Researcher: A tryptophan on a strand of the target, the Pseudomonas aeruginosa type 3 secretion system pilotin, meets four loops of this antibody Fv.

The target: QPAPMSPKVTVGGSVGGVSLQARQAQLRLRLYAVVQGRMQTIAERRYRVSGLPLRYAFDLEVDRLEGEALYLRTELSWVGVAAVQASAWQQVAAGVDERVRLVRRDCFPNCTAARPEERSGND

The starting design: VH: QVQLQESGPGLVKPSQTLSLTCSFSGFSLSSSFVAVGWIRQPSGKGLEWLAHIMFDGDIDYNPSLKSRLTISKDTSKNQVSLKITSVTAADTAVYFCAHIDMVRRSVDYWGQGTLVTVSS VL: DIQMTQSTSSLSASVGDRVTITCRASQSIEDSLNWYQQKPGKAVKLLIYYASKLQSGVPSRFSGSGSGTDYTLTISSLQQEDFATYFCQQFENFPLTFGQGTKLEIK

Predicted starting complex, target first:
Amino acid sequence: QPAPMSPKVTVGGSVGGVSLQARQAQLRLRLYAVVQGRMQTIAERRYRVSGLPLRYAFDLEVDRLEGEALYLRTELSWVGVAAVQASAWQQVAAGVDERVRLVRRDCFPNCTAARPEERSGND
Amino acid sequence: QVQLQESGPGLVKPSQTLSLTCSFSGFSLSSSFVAVGWIRQPSGKGLEWLAHIMFDGDIDYNPSLKSRLTISKDTSKNQVSLKITSVTAADTAVYFCAHIDMVRRSVDYWGQGTLVTVSS
Amino acid sequence: DIQMTQSTSSLSASVGDRVTITCRASQSIEDSLNWYQQKPGKAVKLLIYYASKLQSGVPSRFSGSGSGTDYTLTISSLQQEDFATYFCQQFENFPLTFGQGTKLEIK
Repeated sequence: QPAPMSPKVTVGGSVGGVSLQARQAQLRLRLYAVVQGRMQTIAERRYRVSGLPLRYAFDLEVDRLEGEALYLRTELSWVGVAAVQASAWQQVAAGVDERVRLVRRDCFPNCTAARPEERSGND
Repeated sequence: QVQLQESGPGLVKPSQTLSLTCSFSGFSLSSSFVAVGWIRQPSGKGLEWLAHIMFDGDIDYNPSLKSRLTISKDTSKNQVSLKITSVTAADTAVYFCAHIDMVRRSVDYWGQGTLVTVSS
Repeated sequence: DIQMTQSTSSLSASVGDRVTITCRASQSIEDSLNWYQQKPGKAVKLLIYYASKLQSGVPSRFSGSGSGTDYTLTISSLQQEDFATYFCQQFENFPLTFGQGTKLEIK
């Protein structure tokens, strides 16, 4: 007999706040929660876009979300260039239209790939 | 409850590398949507943000100093470290460790600061 | 880089006065403006974030206002313990930048 379906909720909204300057871009959206005492990515979406605003959505099972704060990190990069050009961080809730306003990096729109070895994850 | 404490050499000779460590308590980078970073204040001058590192290892550096800065973390020890290479007298300052709330976009806790003097 | 300007470097006032400290950004910062208090020998303290939101534990006599490029910190009734240097700071774009500070001296 099939398992009962868990109810689902949506975390979603729009991404804007910068001009793409007629470029193709990729948006990477990561949703985080604390799971077993650690901040972890619980969902990820990637979108290829030629303009903003972009509508995004995560459909999540309610049982996984009960009582947990959710955080969204949004990153914009140009197609073919790994470096993040703009990003945003915010707390989010299911059932709320969560607008994301990207914050430009100082090198926008010409951020180059930072050498990945200069990023420290767990030194 | 959140506490940050800087540890540094006090005195560094020109052209050497300045190394700083921030030990913190009352939070963990692995369970918080925050960054830990460094801000300095030369004597009689304003505050200058240097760098910060997020829970997932993402880093931002002040571009005016980026070629001389390296920030790193050790999550198991609750420590964040900063190195500044090729120091000059202009690097003499009080160095503050900073707890940065990325949601509120503010530095919500600061260490007491540690003075570093660059002198021959 | 977004430059932050506090046009007054030093300000004198008496206990009980209403004090206003101003901060101007070189471009719009969309309310991403924080205020800090620095006293000698003490850790720097966040007072106001996002232009107008009071940090937990900060007395209600502190308030922030403004929008766009122009922001103010107000102390509604100055107390003896409010002698300090006050900094604004923007968190709209990297690099994060601070105003040069306004030293508040109590007469």

Modeller: That is Trp89, flanked by Tyr32, Met39, Tyr71 and several arginines. The structures are computed rather than measured, so every effect on binding is a prediction. Antibody residues carry H: or L: for heavy or light chain, target residues have no prefix, and numbering is sequential along each chain. Each round builds on the best design so far and is compared with it.

Researcher: What does H:p.Ser31Thr do in CDR-H1, where the serine grazes Val34, Gly37 and Met39?

Modeller: Predicted affinity falls. Threonine also brushes Arg38, but H:Phe33 loses Met39, so the added methyl may disturb neighbouring packing.

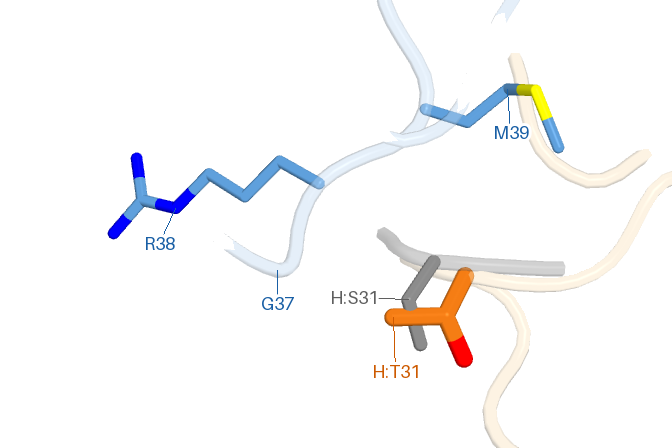
H:p.Ser31Thr beside Gly37, Arg38 and Met39, with the old side chain gray, the new orange and target residues blue. Only one of the repeated predictions is pictured each time, with dashes for its possible hydrogen bonds; the text goes by what most predictions agree on, which may be fewer bonds.

Researcher: In CDR-H2, H:Asp58 forms a salt bridge with Arg73 but sits near Glu75. What about H:p.Asp58Ser?

Modeller: Predicted affinity is about the same, and aspartate stays. Serine hydrogen-bonds to Arg73 and Arg119, which, with less repulsion from Glu75, may offset the lost bridge.

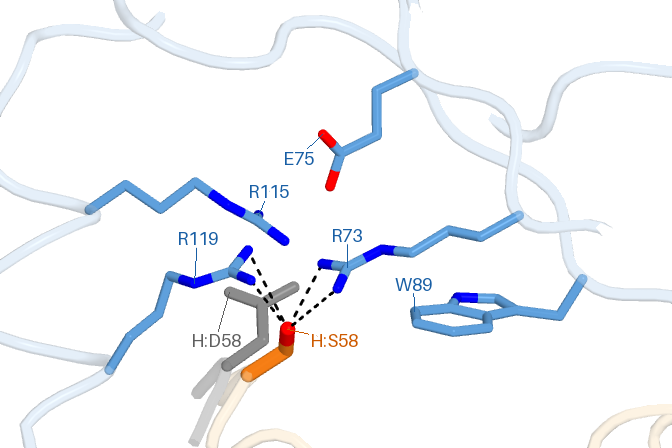
H:p.Asp58Ser with Arg73, Glu75 and Arg119.

Researcher: And H:p.Ser31Thr with H:p.Asp58Glu and H:p.Val103Ile? That CDR-H3 valine rests against Tyr71, Gln90 and Gln91.

Modeller: This variant is predicted to bind more weakly. Threonine hydrogen-bonds to Gly37, glutamate bridges Arg73 and Arg105, and isoleucine trades Gln91 for Trp89. However, the antibody shifts and loses its backbone bond to Met39. Together, the larger side chains may fit less well.

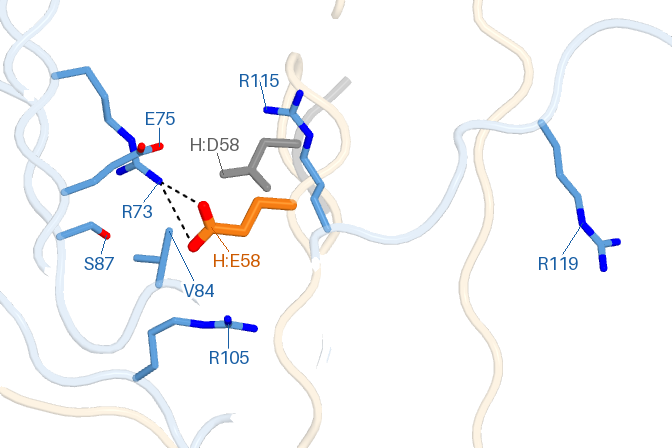
H:p.Asp58Glu with Arg73, Glu75, Arg105 and Arg115.

Researcher: What of H:p.Ile59Ala, H:p.Asp60Ala and H:p.Arg105Asn? The isoleucine skims Glu118, the aspartate skims the target's Arg105, and the antibody's arginine lies against Val103, near Arg101.

Modeller: Predicted affinity is far lower. In a shifted pose, both alanines only brush Pro116 or its neighbours, and asparagine grazes Trp89. Shortening all three side chains probably removes support, though their effects cannot be separated.

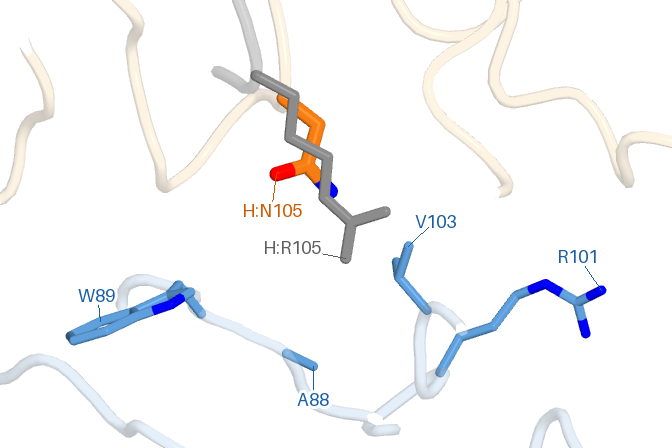
H:p.Arg105Asn with Trp89, Arg101 and Val103.

Researcher: H:Met54 sits against Trp89. How does H:p.Met54Leu fare?

Modeller: Predicted affinity is probably lower. Leucine still meets Trp89, but H:Asp56 loses its salt bridge to Arg73. A branched side chain may nudge the loop.

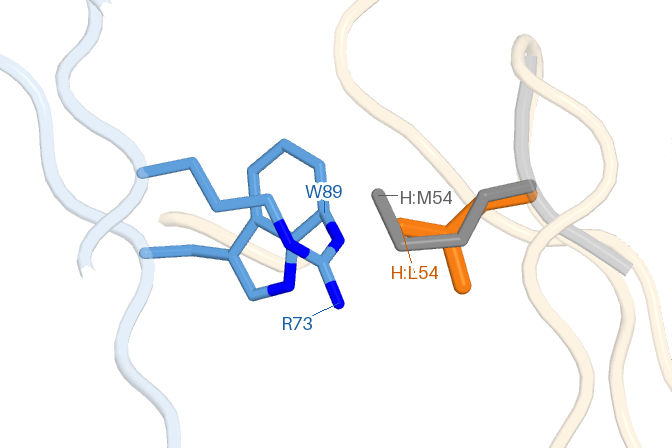
H:p.Met54Leu with Arg73 and Trp89.

Researcher: H:Met102 also contacts Trp89. What happens with H:p.Met102Ile?

Modeller: Predicted affinity falls sharply. The antibody cannot be placed reliably, so there are no new contacts to read. Perhaps the ring needs methionine's reach and flexibility.

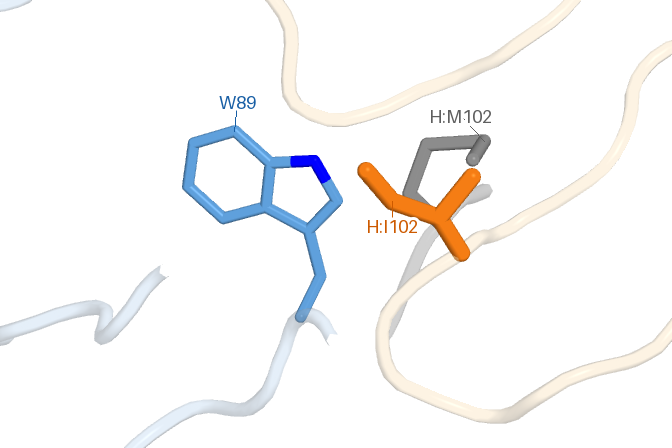
H:p.Met102Ile with Trp89.

Researcher: And H:p.Gly57Asp, at a CDR-H2 glycine with no consistent target contact?

Modeller: Predicted affinity rises, and the mutation is carried forward. Aspartate lies against Arg119, and its negative charge plausibly suits this arginine-rich neighbourhood.

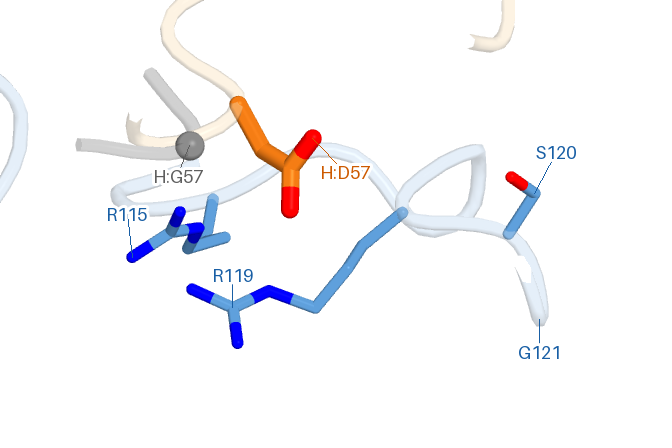
H:p.Gly57Asp with Arg115, Arg119 and Ser120.

Researcher: H:Ile59 now just reaches Arg105. What does H:p.Ile59Lys do?

Modeller: It leaves predicted affinity essentially unchanged, so isoleucine stays. Backbone hydrogen bonds form with Arg105 and Arg115 while L:Phe94 loses one to Arg104, possibly an even trade.

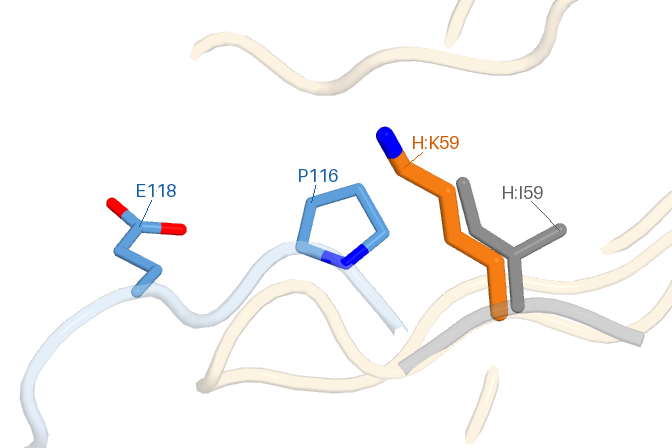
H:p.Ile59Lys with Pro116 and Glu118.

Researcher: What about H:p.Ser30Ala with L:p.Glu92Tyr? The serine bonds backbone to backbone with Met39, and the CDR-L3 glutamate forms a salt bridge with Arg101.

Modeller: This design is predicted to bind more tightly, and both are kept. Alanine preserves the Met39 bond, while tyrosine lies against Arg101 and makes a backbone hydrogen bond with it. An aromatic face may suit that arginine better than an exposed charge pair, but neither mutation is tested alone.

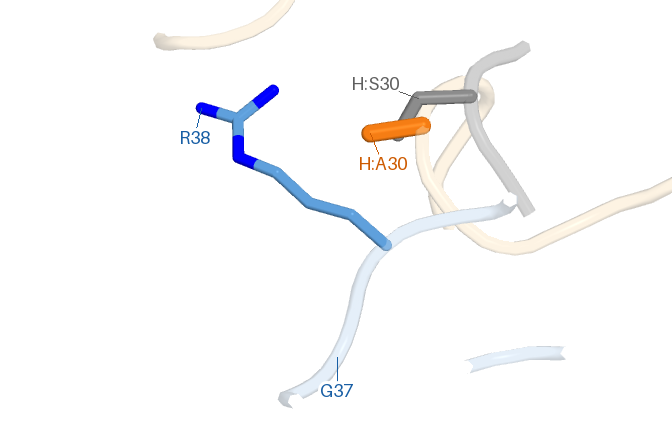
H:p.Ser30Ala with Gly37 and Arg38.

Researcher: Suppose H:p.Ser31Thr and H:p.Ile59Lys accompany L:p.Asn93Ile. The asparagine contacts Arg104 and hydrogen-bonds to its backbone.

Modeller: Predicted affinity is much lower. The pose moves, with threonine on Val34, lysine on Pro116 and isoleucine on Asp106. Isoleucine's side chain cannot make the asparagine's hydrogen bond, which may contribute.

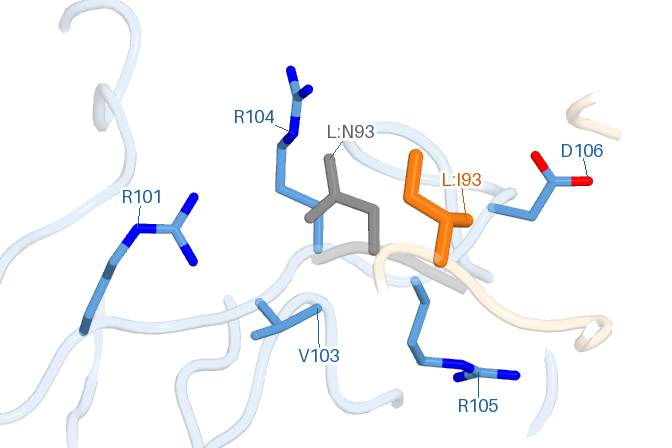
L:p.Asn93Ile with Arg104, Arg105 and Asp106.

Researcher: In the best design so far, H:Asp57 has no lasting partner. What follows from H:p.Asp57Val?

Modeller: Predicted affinity falls steeply. Valine skims Arg73, Trp89 and nearby residues, and the displaced antibody loses contacts with Tyr32 and Met39. Aspartate may matter through loop shape or overall charge more than any single contact.

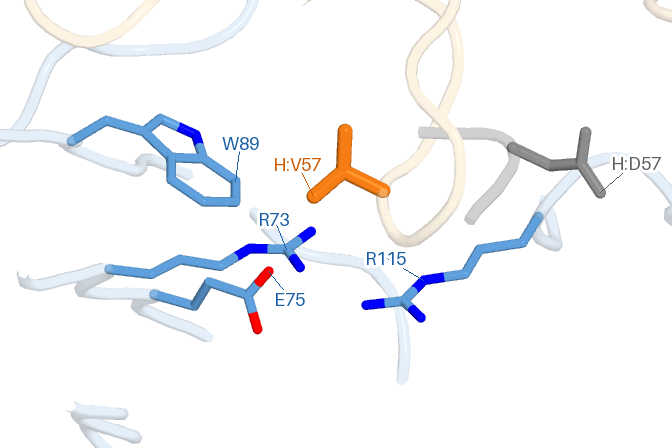
H:p.Asp57Val with Arg73, Glu75, Trp89 and Arg115, the previous antibody superimposed on the new pose.

Researcher: How about H:p.Ile53Tyr, H:p.Asp60Lys and L:p.Tyr92Glu? The isoleucine has no regular contact, the aspartate pairs with Arg105, and the tyrosine holds Arg101.

Modeller: The variant is predicted to bind far more weakly, and its placement is too uncertain to assign contacts. Lysine might repel Arg105, but either other mutation could also be responsible.

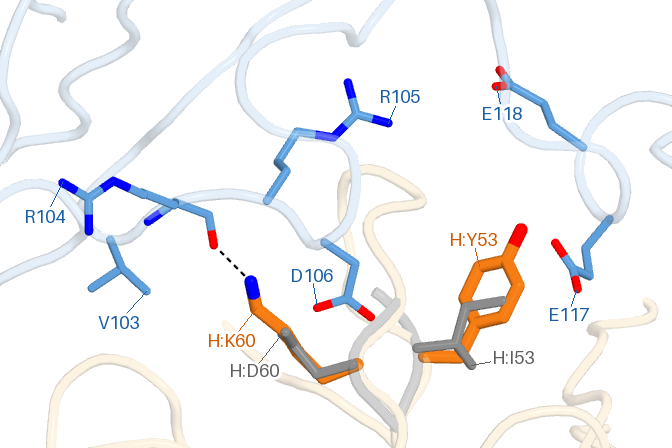
H:p.Asp60Lys and H:p.Ile53Tyr with Arg105, Asp106 and Glu118, the previous antibody superimposed on the new pose.

Researcher: And H:p.Ser31Ala, H:p.Phe33Ile and H:p.Tyr61Arg? The serine still grazes Val34, the phenylalanine spans Tyr32, Met39, Tyr71, Leu72, Arg73 and Trp89, and the tyrosine brushes Asp106 and Arg119.

Modeller: Predicted affinity is slightly higher, so all three go forward. Alanine settles against Val34, isoleucine keeps Met39, Tyr71 and Trp89, and arginine skims Asp106 and Pro116. Framework H:Lys66 gains a salt bridge to Asp106. Compact nonpolar side chains may fit CDR-H1 better, though no single mutation can be credited.

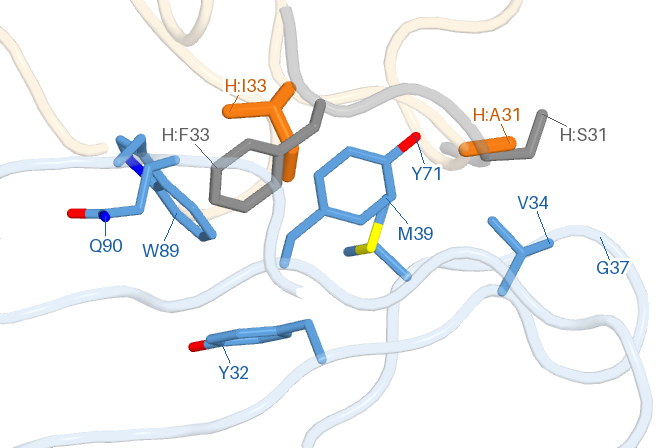
H:p.Phe33Ile and H:p.Ser31Ala with Val34, Met39, Tyr71 and Trp89.

Researcher: H:Asp57 still lacks a steady partner. What does H:p.Asp57Tyr give?

Modeller: Predicted affinity is far lower. Tyrosine contacts Pro116 and Glu117 and hydrogen-bonds to Arg119, but the antibody shifts, losing contacts with Tyr32, Val34 and Met39. As with valine, the loop's shape or charge may be upset.

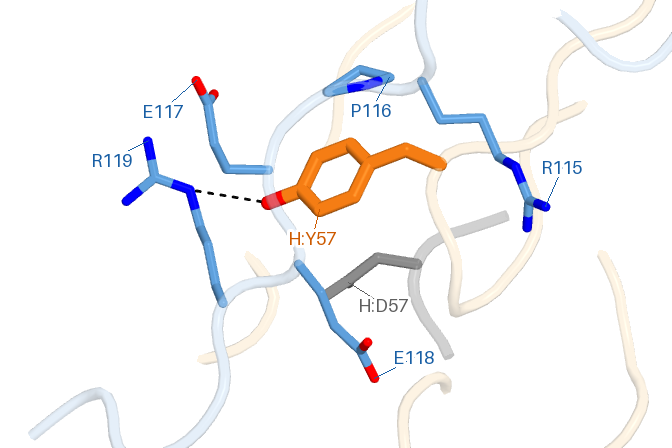
H:p.Asp57Tyr with Pro116, Glu117 and Arg119.

Researcher: What if L:p.Tyr92Glu and L:p.Asn93Ile replace the residues holding Arg101 and Arg104?

Modeller: Predicted affinity falls a long way. Glutamate bridges both arginines and isoleucine touches Arg104, but the pose changes and H:Val103 leaves Tyr71. The new charge pairs apparently cannot replace the fit of tyrosine and asparagine.

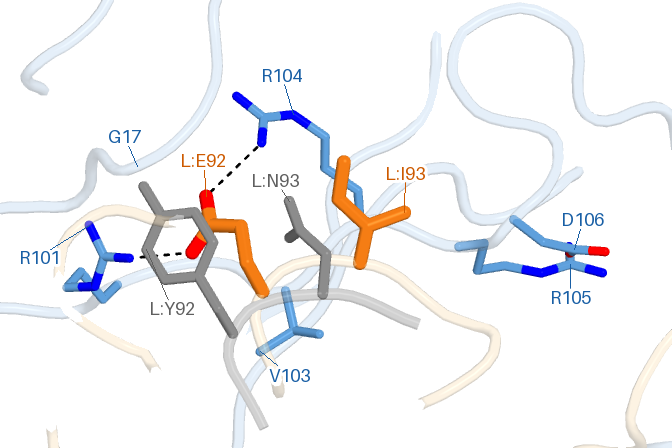
L:p.Tyr92Glu and L:p.Asn93Ile with Arg101, Val103 and Arg104.

Researcher: And H:p.Asp56Glu, H:p.Ile59Met and H:p.Arg105Leu? The aspartate now has no stable contact, the isoleucine touches Glu118 and makes a backbone bond with Arg105, and the antibody's arginine hydrogen-bonds to Arg101's backbone.

Modeller: That combination is predicted to bind much more weakly. Glutamate and methionine meet Arg119 in an altered pose, while leucine only grazes Arg101 and Val103. Losing the arginine's hydrogen bond is one plausible cause.

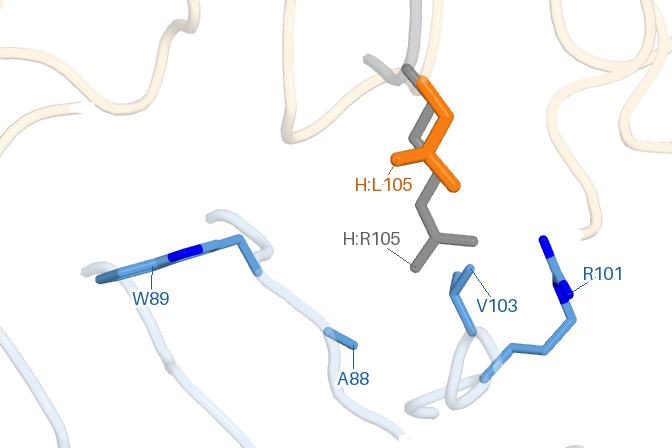
H:p.Arg105Leu with Trp89, Arg101 and Val103.

Researcher: H:Ile33 touches Met39, Tyr71 and Trp89. How does H:p.Ile33Val fare?

Modeller: Predicted affinity is higher, and valine is kept. It touches the same three residues, so the contacts do not explain the gain. The smaller side chain may simply fit with less strain.

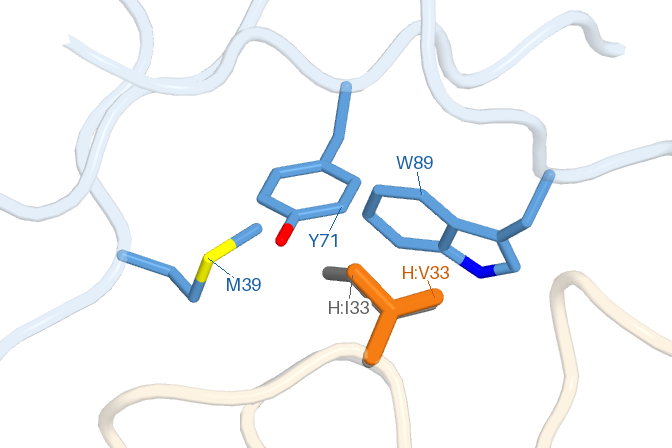
H:p.Ile33Val with Met39, Tyr71 and Trp89.

Researcher: What about L:p.Asn93Gln with L:p.Phe94Asn? Both existing residues bond to Arg104's backbone, and the phenylalanine lies against Val103 and Arg105.

Modeller: Predicted affinity falls. Both replacements make only glancing contact, and H:Met102 loses Trp89. The lost bonds and aromatic packing probably loosen this side of the interface.

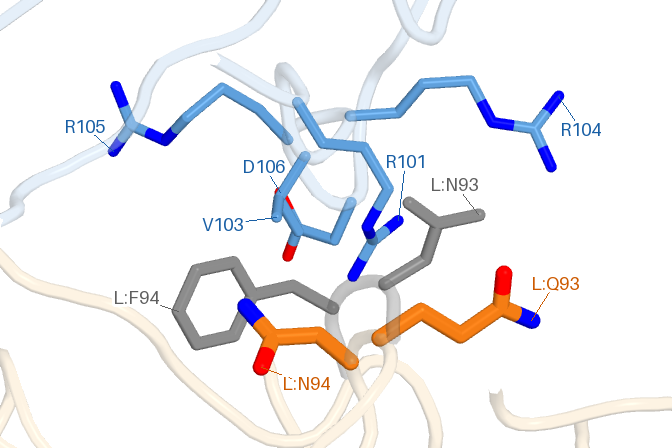
L:p.Phe94Asn and L:p.Asn93Gln with Val103, Arg104 and Arg105.

Researcher: Which design ranks highest overall?

Modeller: The one with H:Ala30, H:Ala31, H:Val33, H:Asp57, H:Arg61 and L:Tyr92. Its predicted affinity is far higher than the starting design's, and its interface is modelled with confidence.

Its sequence: VH: QVQLQESGPGLVKPSQTLSLTCSFSGFSLAASVVAVGWIRQPSGKGLEWLAHIMFDDDIDRNPSLKSRLTISKDTSKNQVSLKITSVTAADTAVYFCAHIDMVRRSVDYWGQGTLVTVSS VL: DIQMTQSTSSLSASVGDRVTITCRASQSIEDSLNWYQQKPGKAVKLLIYYASKLQSGVPSRFSGSGSGTDYTLTISSLQQEDFATYFCQQFYNFPLTFGQGTKLEIK

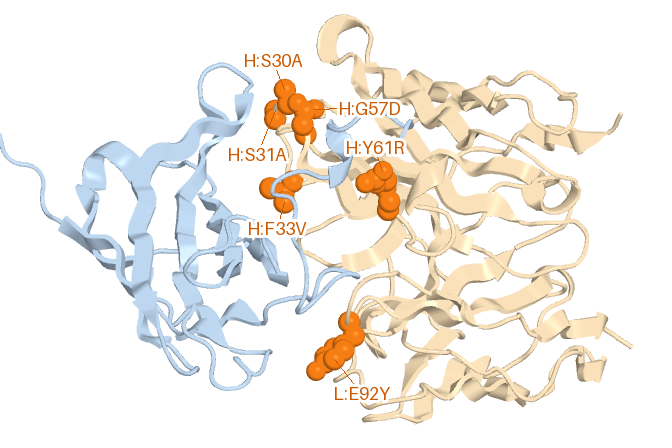
The whole final complex, with the target pale blue, the antibody pale orange and side chains that differ from the start as orange spheres.

Researcher: So what does this target want from a binder?

Modeller: The predictions favor a nonpolar surface around Trp89, Met39 and Tyr71: small H:Val33, aromatic H:Phe55, H:Val103, and flexible methionine at H:102 and probably H:54. Beside it, H:Ala30 holds Met39's backbone and H:Ala31 meets Val34.

Toward Arg73 and Arg105, they favor an acidic CDR-H2, with salt bridges from H:Asp58 and H:Asp60, although serine is tolerated at H:58. At H:57, aspartate outranks glycine, valine and tyrosine despite having no lasting contact. From Arg101 to Arg105, they favor packing and backbone hydrogen bonds from aromatic L:Tyr92 and L:Phe94, polar L:Asn93 and long H:Arg105, though that evidence comes from combined mutations.

They argue against threonine at H:31, isoleucine at H:102, and mutations that gain peripheral contacts while pulling the antibody off Tyr32 and Met39.